Interviewer: What is the target, and where does the binder sit?

Designer: It is a bacterial acyl carrier protein. An 89-residue minibinder is modelled against a mostly helical site that mixes acidic and hydrophobic side chains. All structures and binding effects here are predictions, not measurements.

Interviewer: The target sequence is: MTNEEIIEKIRTTLAEEFEVDVETIQPDAPLIETLEMDSLDFVDMVVLIEQNFGFTVNGNDFVNIKTFQDFYDFIIEHLDKPNDGMEG

The starting binder is: PPWLSKSERRAERRNQMSEKQKKYWLSKVIPFLRSILEAGIPIDDKFLKFARDLAEFGQEQAAKIPSLIPYANSLVALYEKFKARKAAQ

This is the structural model for those sequences.
Amino acid sequence: MTNEEIIEKIRTTLAEEFEVDVETIQPDAPLIETLEMDSLDFVDMVVLIEQNFGFTVNGNDFVNIKTFQDFYDFIIEHLDKPNDGMEG
Amino acid sequence: PPWLSKSERRAERRNQMSEKQKKYWLSKVIPFLRSILEAGIPIDDKFLKFARDLAEFGQEQAAKIPSLIPYANSLVALYEKFKARKAAQ
């Protein structure tokens, strides 16, 4: 998958799951505030990522994720390095 | 008639998860919290709330599903360590 295909998959998946207008999901927008996430919703999102993209989310990786661009960079980086988390 | 917000619908879906799904869900957050504790990262009130919310959820689920008790205990222990760390910084 290209980076653009990955980003669009993330945008549409999040818009559907969190019931927001996909146009509010912009690179500079704050992830938690835009999706109106509480603490437990955050973990739901981690599980959703693993189920849709097939890699394990490391907690240290999430410390600096604030915007959707940060989130896309995180996912893309892990998909480009499948040996980091073993094969899917 | 009760109306559920988006957040309440997600919470209800979470509550309806199977034992296996709940174990999986909990198994994703415990290493995350442990790694932050071990890294020595400064702890703020927002993170304490996050850790507390997770521990409370674990306890609520363990009350219904005894196999979740070890996960709930781990979350409580982690929350207490974060709370102590913040008080000391």

If p.Trp25Ile were the only change to this binder, would binding remain the same?

Designer: No, it is predicted to decrease. Trp25, in binder helix 2, lies against target Leu40, Val43 and Val47 and hydrogen-bonds to Asp44. Isoleucine keeps only the valines, probably lacking the indole's reach and hydrogen-bond donor.

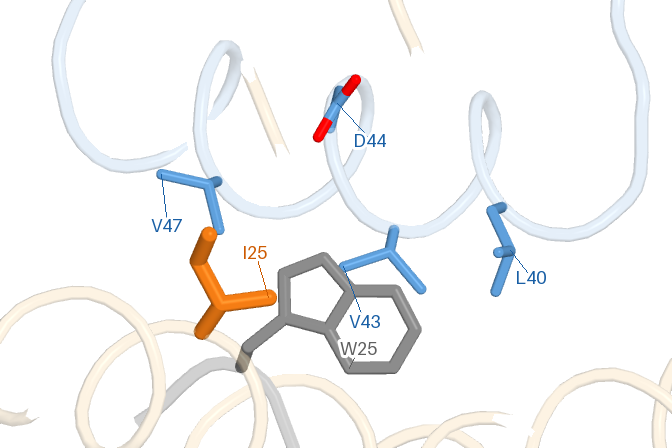
The p.Trp25Ile mutation, with the old side chain gray, the new one orange, and target Leu40, Val43, Asp44 and Val47 blue. Here and below, any dashes link polar atoms that lie close in one sampled model; only those that persist from model to model count as bonds in the text.

Interviewer: If we swap in p.Lys49His, does the binder hold on any differently?

Designer: Not really, the predicted hold is as before. Either side chain, in binder helix 3, only grazes target Ser39, so Lys49 stays.

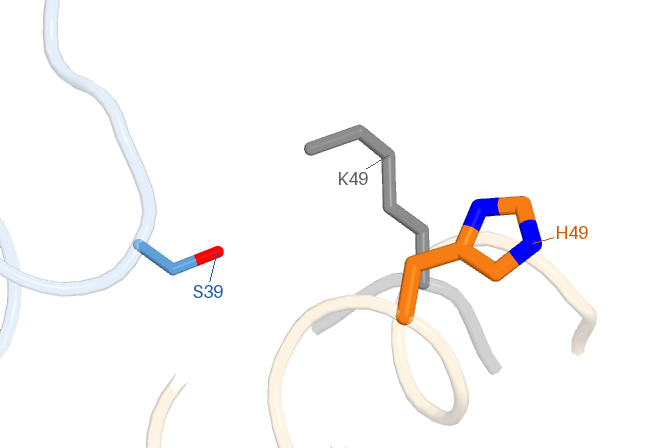
The p.Lys49His mutation beside target Ser39.

Interviewer: Should p.Lys28Val be considered a downgrade?

Designer: No, it is a predicted upgrade and becomes the best design so far. This helix 2 position loses its salt bridge to target Glu50 but still touches that residue and Val47. Binder Phe32 gains target Val46 and Val57, and binder Leu54 gains target Val43. A compact nonpolar residue may let the hydrophobic surfaces settle together.

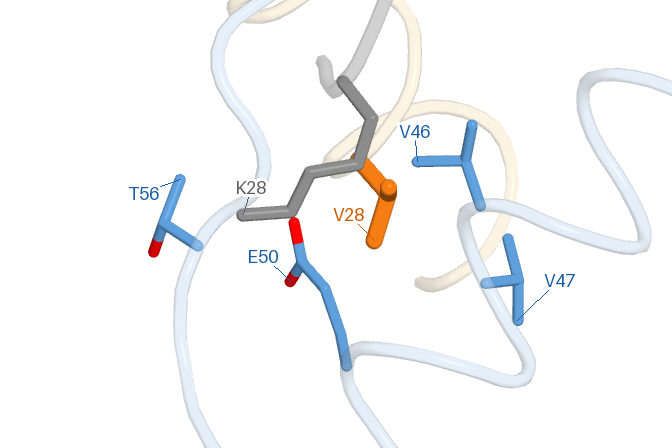
The p.Lys28Val mutation with target Val46, Val47, Glu50 and Thr56.

Interviewer: With p.Asp53Tyr added, does the binder become less sticky?

Designer: Yes, in the prediction. Asp53, in binder helix 3, hydrogen-bonds to target Ser39. Tyrosine gives that up to lean on target Leu40, and binder Arg14 loses its salt bridge to target Asp41. A short polar side chain seems better suited here.

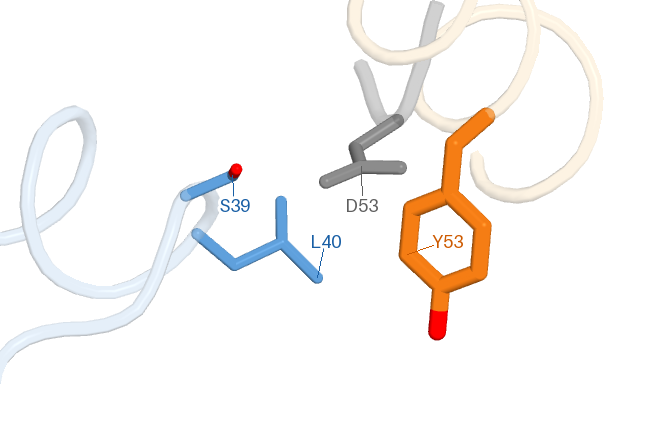
The p.Asp53Tyr mutation near target Ser39 and Leu40.

Interviewer: If p.Val29Lys were the only difference from the best design so far, would binding remain the same?

Designer: No, predicted binding falls sharply. Val29, in binder helix 2, rests on target Val43, whereas lysine merely skims Val43, Val46 and Gly59. Binder Val28 also loses target Val47 and Glu50. A long, charged side chain probably fits this hydrophobic patch poorly.

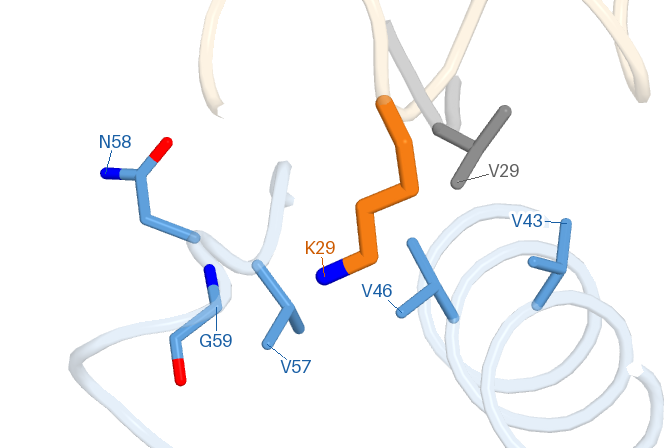
The p.Val29Lys mutation with target Val43, Val46 and Gly59.

Interviewer: Does swapping in p.Phe50Ile change the hold?

Designer: Yes, the binder is predicted to hold on better, and the mutation is carried forward. From helix 3, isoleucine keeps target Ser39 and Phe42 but gives up Val43. Elsewhere, binder Ser35 gains target Asn58, and target Leu40 trades binder Trp25 for Asp53. The smaller hydrophobic residue may seat the helices more comfortably, though the contacts leave the reason open.

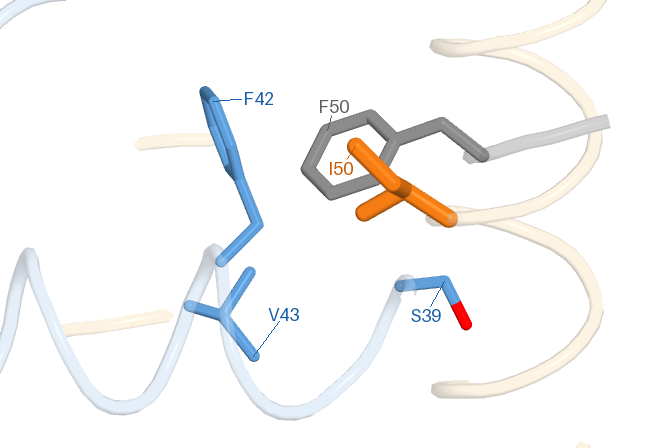
The p.Phe50Ile mutation with target Ser39, Phe42 and Val43.

Interviewer: Is p.Val29Ile a downgrade from that design?

Designer: Yes, a predicted downgrade. Isoleucine keeps target Val43 and adds Val46, so extra contact is no guarantee of improvement. Its added bulk may crowd a closely fitting spot.

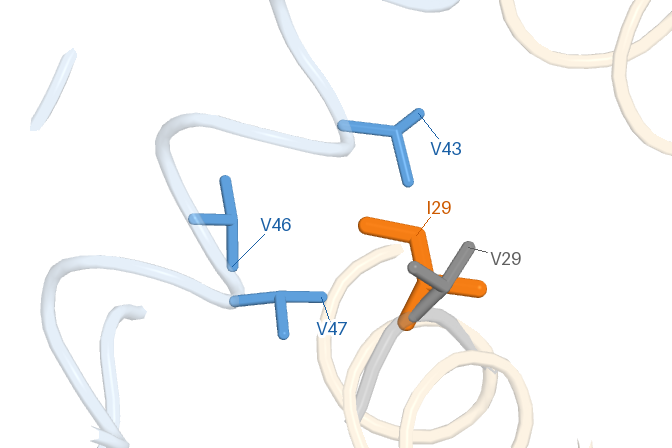
The p.Val29Ile mutation with target Val43, Val46 and Val47.

Interviewer: Does p.Arg14Ser make the binder less sticky?

Designer: Yes, far less sticky, as computed. Arg14, in binder helix 1, lies against target Leu40 and forms salt bridges with Asp41 and Asp44. Serine makes no lasting contact, and binder Arg10 loses target Phe18 and its hydrogen bond to the Glu36 backbone. This acidic patch apparently calls for arginine's length and positive charge.

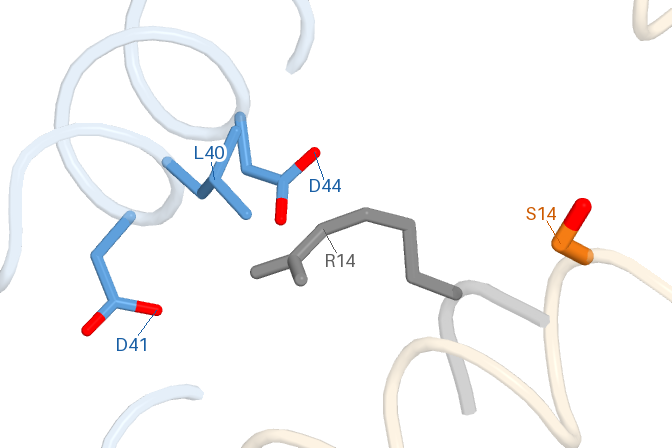
The p.Arg14Ser mutation with target Leu40, Asp41 and Asp44.

Interviewer: With p.Trp25Arg as the only difference, would binding stay the same?

Designer: No, it is expected to drop steeply. Arginine forms a salt bridge with target Asp44 and keeps Val47, but loses Val43. Taken with the isoleucine variant, this suggests the position needs both tryptophan's broad nonpolar face and its hydrogen bond.

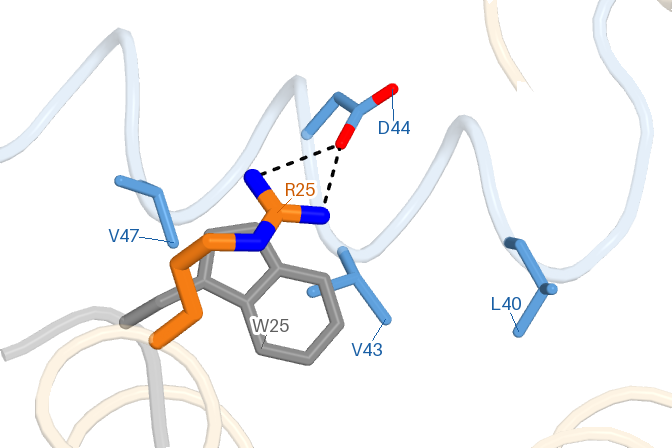
The p.Trp25Arg mutation with target Leu40, Val43, Asp44 and Val47.

Interviewer: If we swap in p.Ile50Arg, does the binder hold on differently?

Designer: Yes, its predicted hold weakens. Arginine still meets target Ser39 and Phe42, so its partners alone don't explain the loss. Placing a charge against that aromatic ring may cost favorable interactions with water.

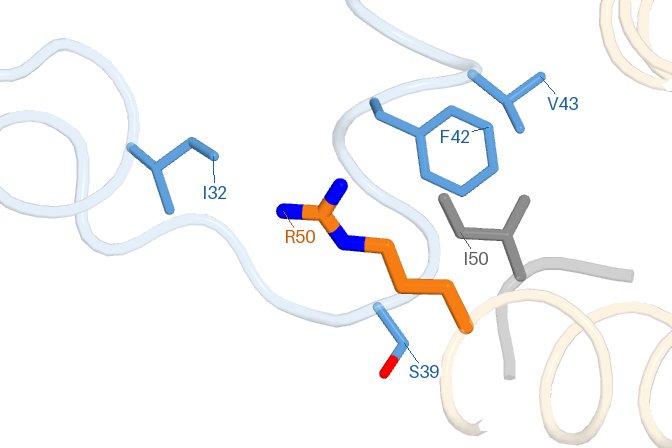
The p.Ile50Arg mutation with target Ile32, Ser39, Phe42 and Val43.

Interviewer: Would p.Val28His count as a downgrade?

Designer: Yes, according to the prediction. In the best design so far, binder Val28 touches target Val46, Val47 and Glu50. Histidine retains only Glu50. As with the original lysine, a larger, more polar residue seems a poorer match for the target's valines.

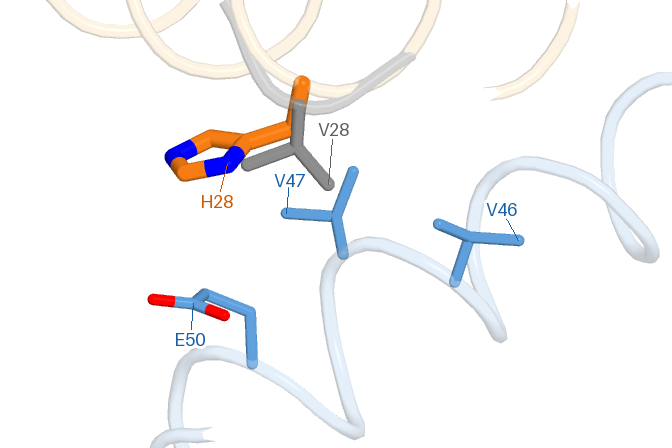
The p.Val28His mutation with target Val46, Val47 and Glu50.

Interviewer: Is the binder less sticky with p.Leu54Phe?

Designer: No, it is modelled as about equally sticky. The ring, in helix 3, keeps target Leu40 and Val43 and adds Ser39, while binder Trp25, Val28 and Phe32 each shed some contact. Gains and losses may cancel, and Leu54 stays.

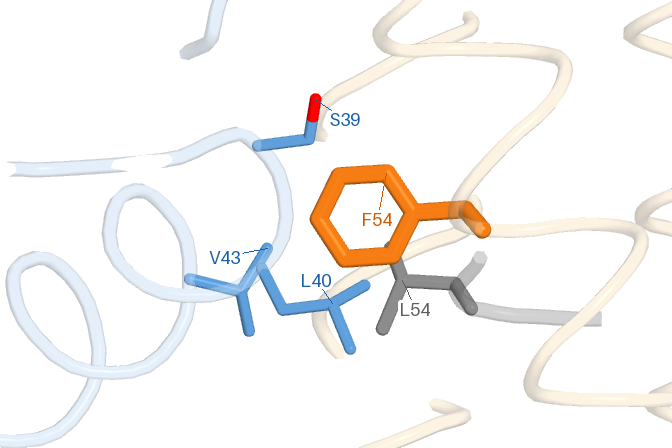
The p.Leu54Phe mutation with target Ser39, Leu40 and Val43.

Interviewer: If p.Val29Ala were the only difference, would binding be unchanged?

Designer: No, it is predicted to increase, making this the best design so far. Alanine still touches target Val43. Binder Lys6 gains a salt bridge to target Glu36 and binder Tyr24 a hydrogen bond to target Glu50, but both also appear with p.Leu54Phe, without net benefit. Since isoleucine and lysine fare worse than valine here, relief of crowding is the likelier explanation.

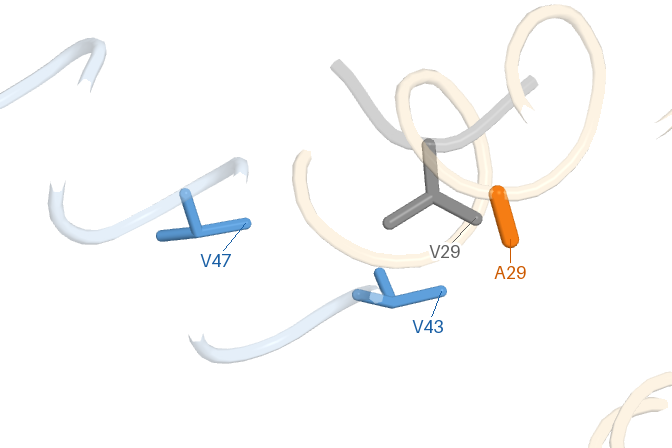
The p.Val29Ala mutation near target Val43 and Val47.

Interviewer: Does putting in p.Lys49Tyr alter the hold?

Designer: Not really, the prediction is about the same. Like lysine and histidine, tyrosine scarcely reaches target Ser39, suggesting a peripheral position. Lysine is retained.

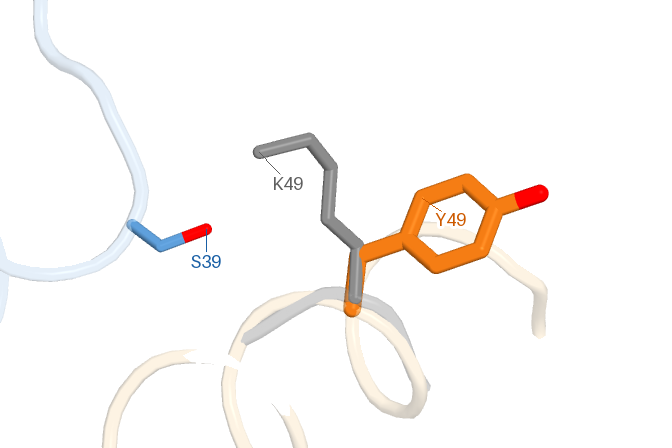
The p.Lys49Tyr mutation beside target Ser39.

Interviewer: Should we regard p.Ile36Phe as a step down?

Designer: No, it is predicted to be a lateral move. From binder helix 2, isoleucine touches target Gly59, and phenylalanine extends to Asn60 as well. That polar neighbor may offer a ring little, and Ile36 stays.

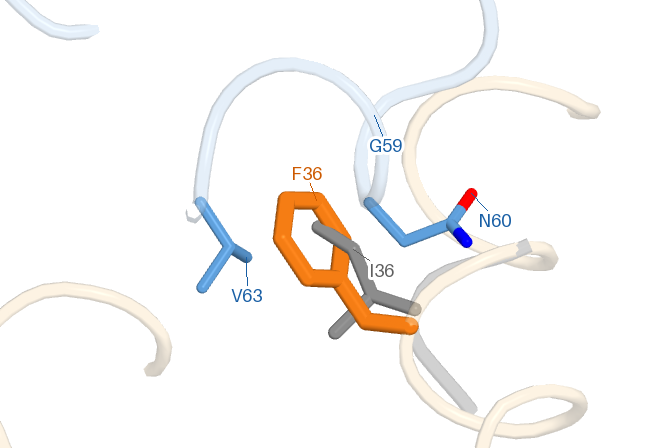
The p.Ile36Phe mutation with target Gly59, Asn60 and Val63.

Interviewer: Does p.Phe32Tyr leave the binder less sticky?

Designer: No, predicted stickiness is much the same. Either ring, in helix 2, nestles against target Phe42, Val46, Gly59 and Phe62. The shared aromatic surface probably does the work, with no evident gain from the hydroxyl. Phenylalanine remains.

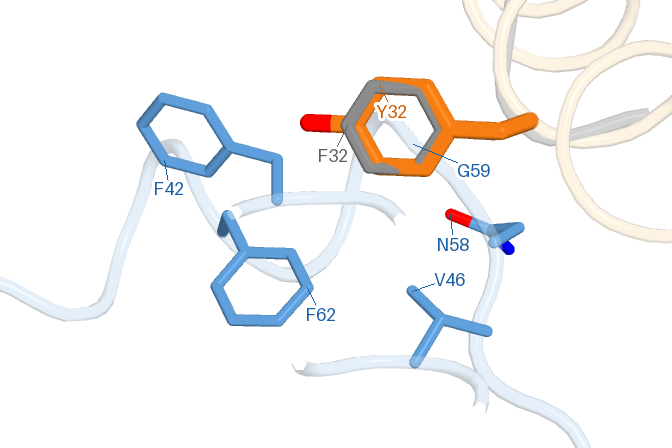
The p.Phe32Tyr mutation with target Phe42, Val46, Gly59 and Phe62.

Interviewer: Would binding remain the same with only p.Ala39Phe?

Designer: Yes, roughly the same in the prediction. Both residues touch target Asn60 from helix 2, and the larger one finds no new partner. Alanine is kept.

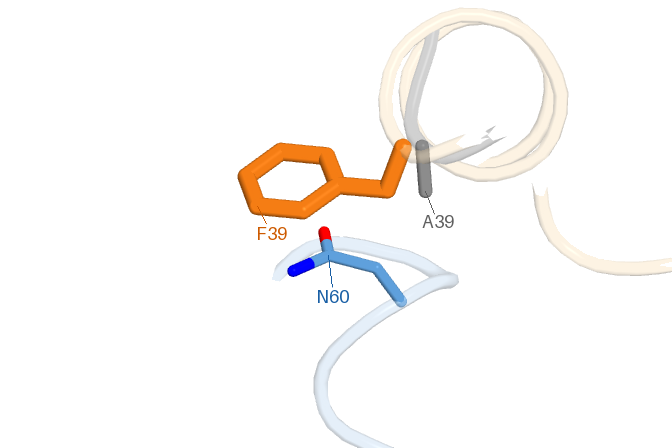
The p.Ala39Phe mutation beside target Asn60.

Interviewer: If we swap in p.Gln21Glu, is the hold any different?

Designer: Not really, the computed hold is as before. Neither side chain in this helix 2 position makes sustained contact, so the new negative charge is probably too far from the target to matter. Glutamine stays.

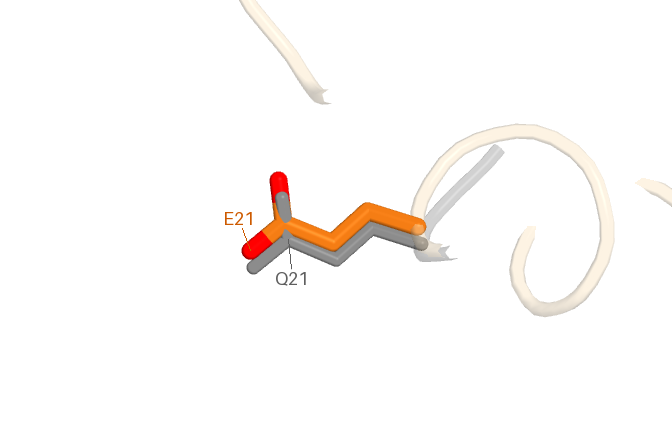
The p.Gln21Glu mutation, with no target residue close enough to be drawn.

Interviewer: Which design comes out best overall?

Designer: The variant p.Lys28Val + p.Val29Ala + p.Phe50Ile. It is predicted to bind far better than the start, and its interface is modelled with confidence.

Its sequence is: PPWLSKSERRAERRNQMSEKQKKYWLSVAIPFLRSILEAGIPIDDKFLKIARDLAEFGQEQAAKIPSLIPYANSLVALYEKFKARKAAQ

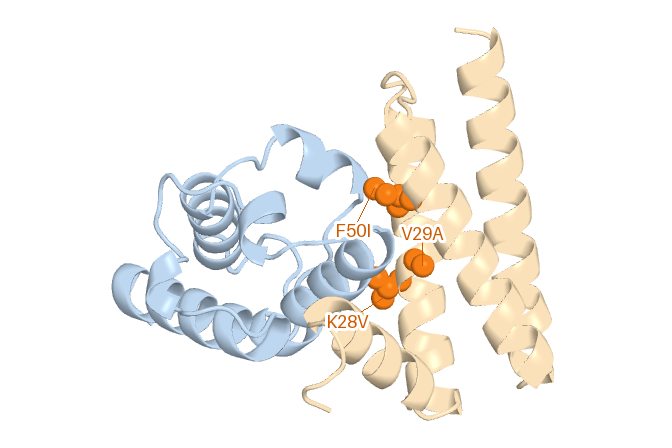
The whole final complex, with the target pale blue, the binder pale orange, and the side chains of p.Lys28Val + p.Val29Ala + p.Phe50Ile as orange spheres.

Interviewer: So what does this target want from a binder?

Designer: The predictions favor a basic helix 1 facing the target's acidic residues, especially binder Arg14 against target Asp41 and Asp44. Over the hydrophobic patch of target Leu40, Phe42, Val43, Val46 and Val47, they favor a close fit: binder Trp25, a compact nonpolar Val28, a small Ala29, and isoleucine at 50. Either phenylalanine or tyrosine serves at binder position 32, while binder Asp53 supplies a short polar partner for target Ser39.

They disfavor positive charge at binder positions 25, 28, 29 and 50, histidine at 28, extra bulk at 29, and giving up the polar bonds of binder Arg14, Trp25 or Asp53. Larger rings at binder positions 36, 39, 49 and 54 are tolerated but bring no predicted gain.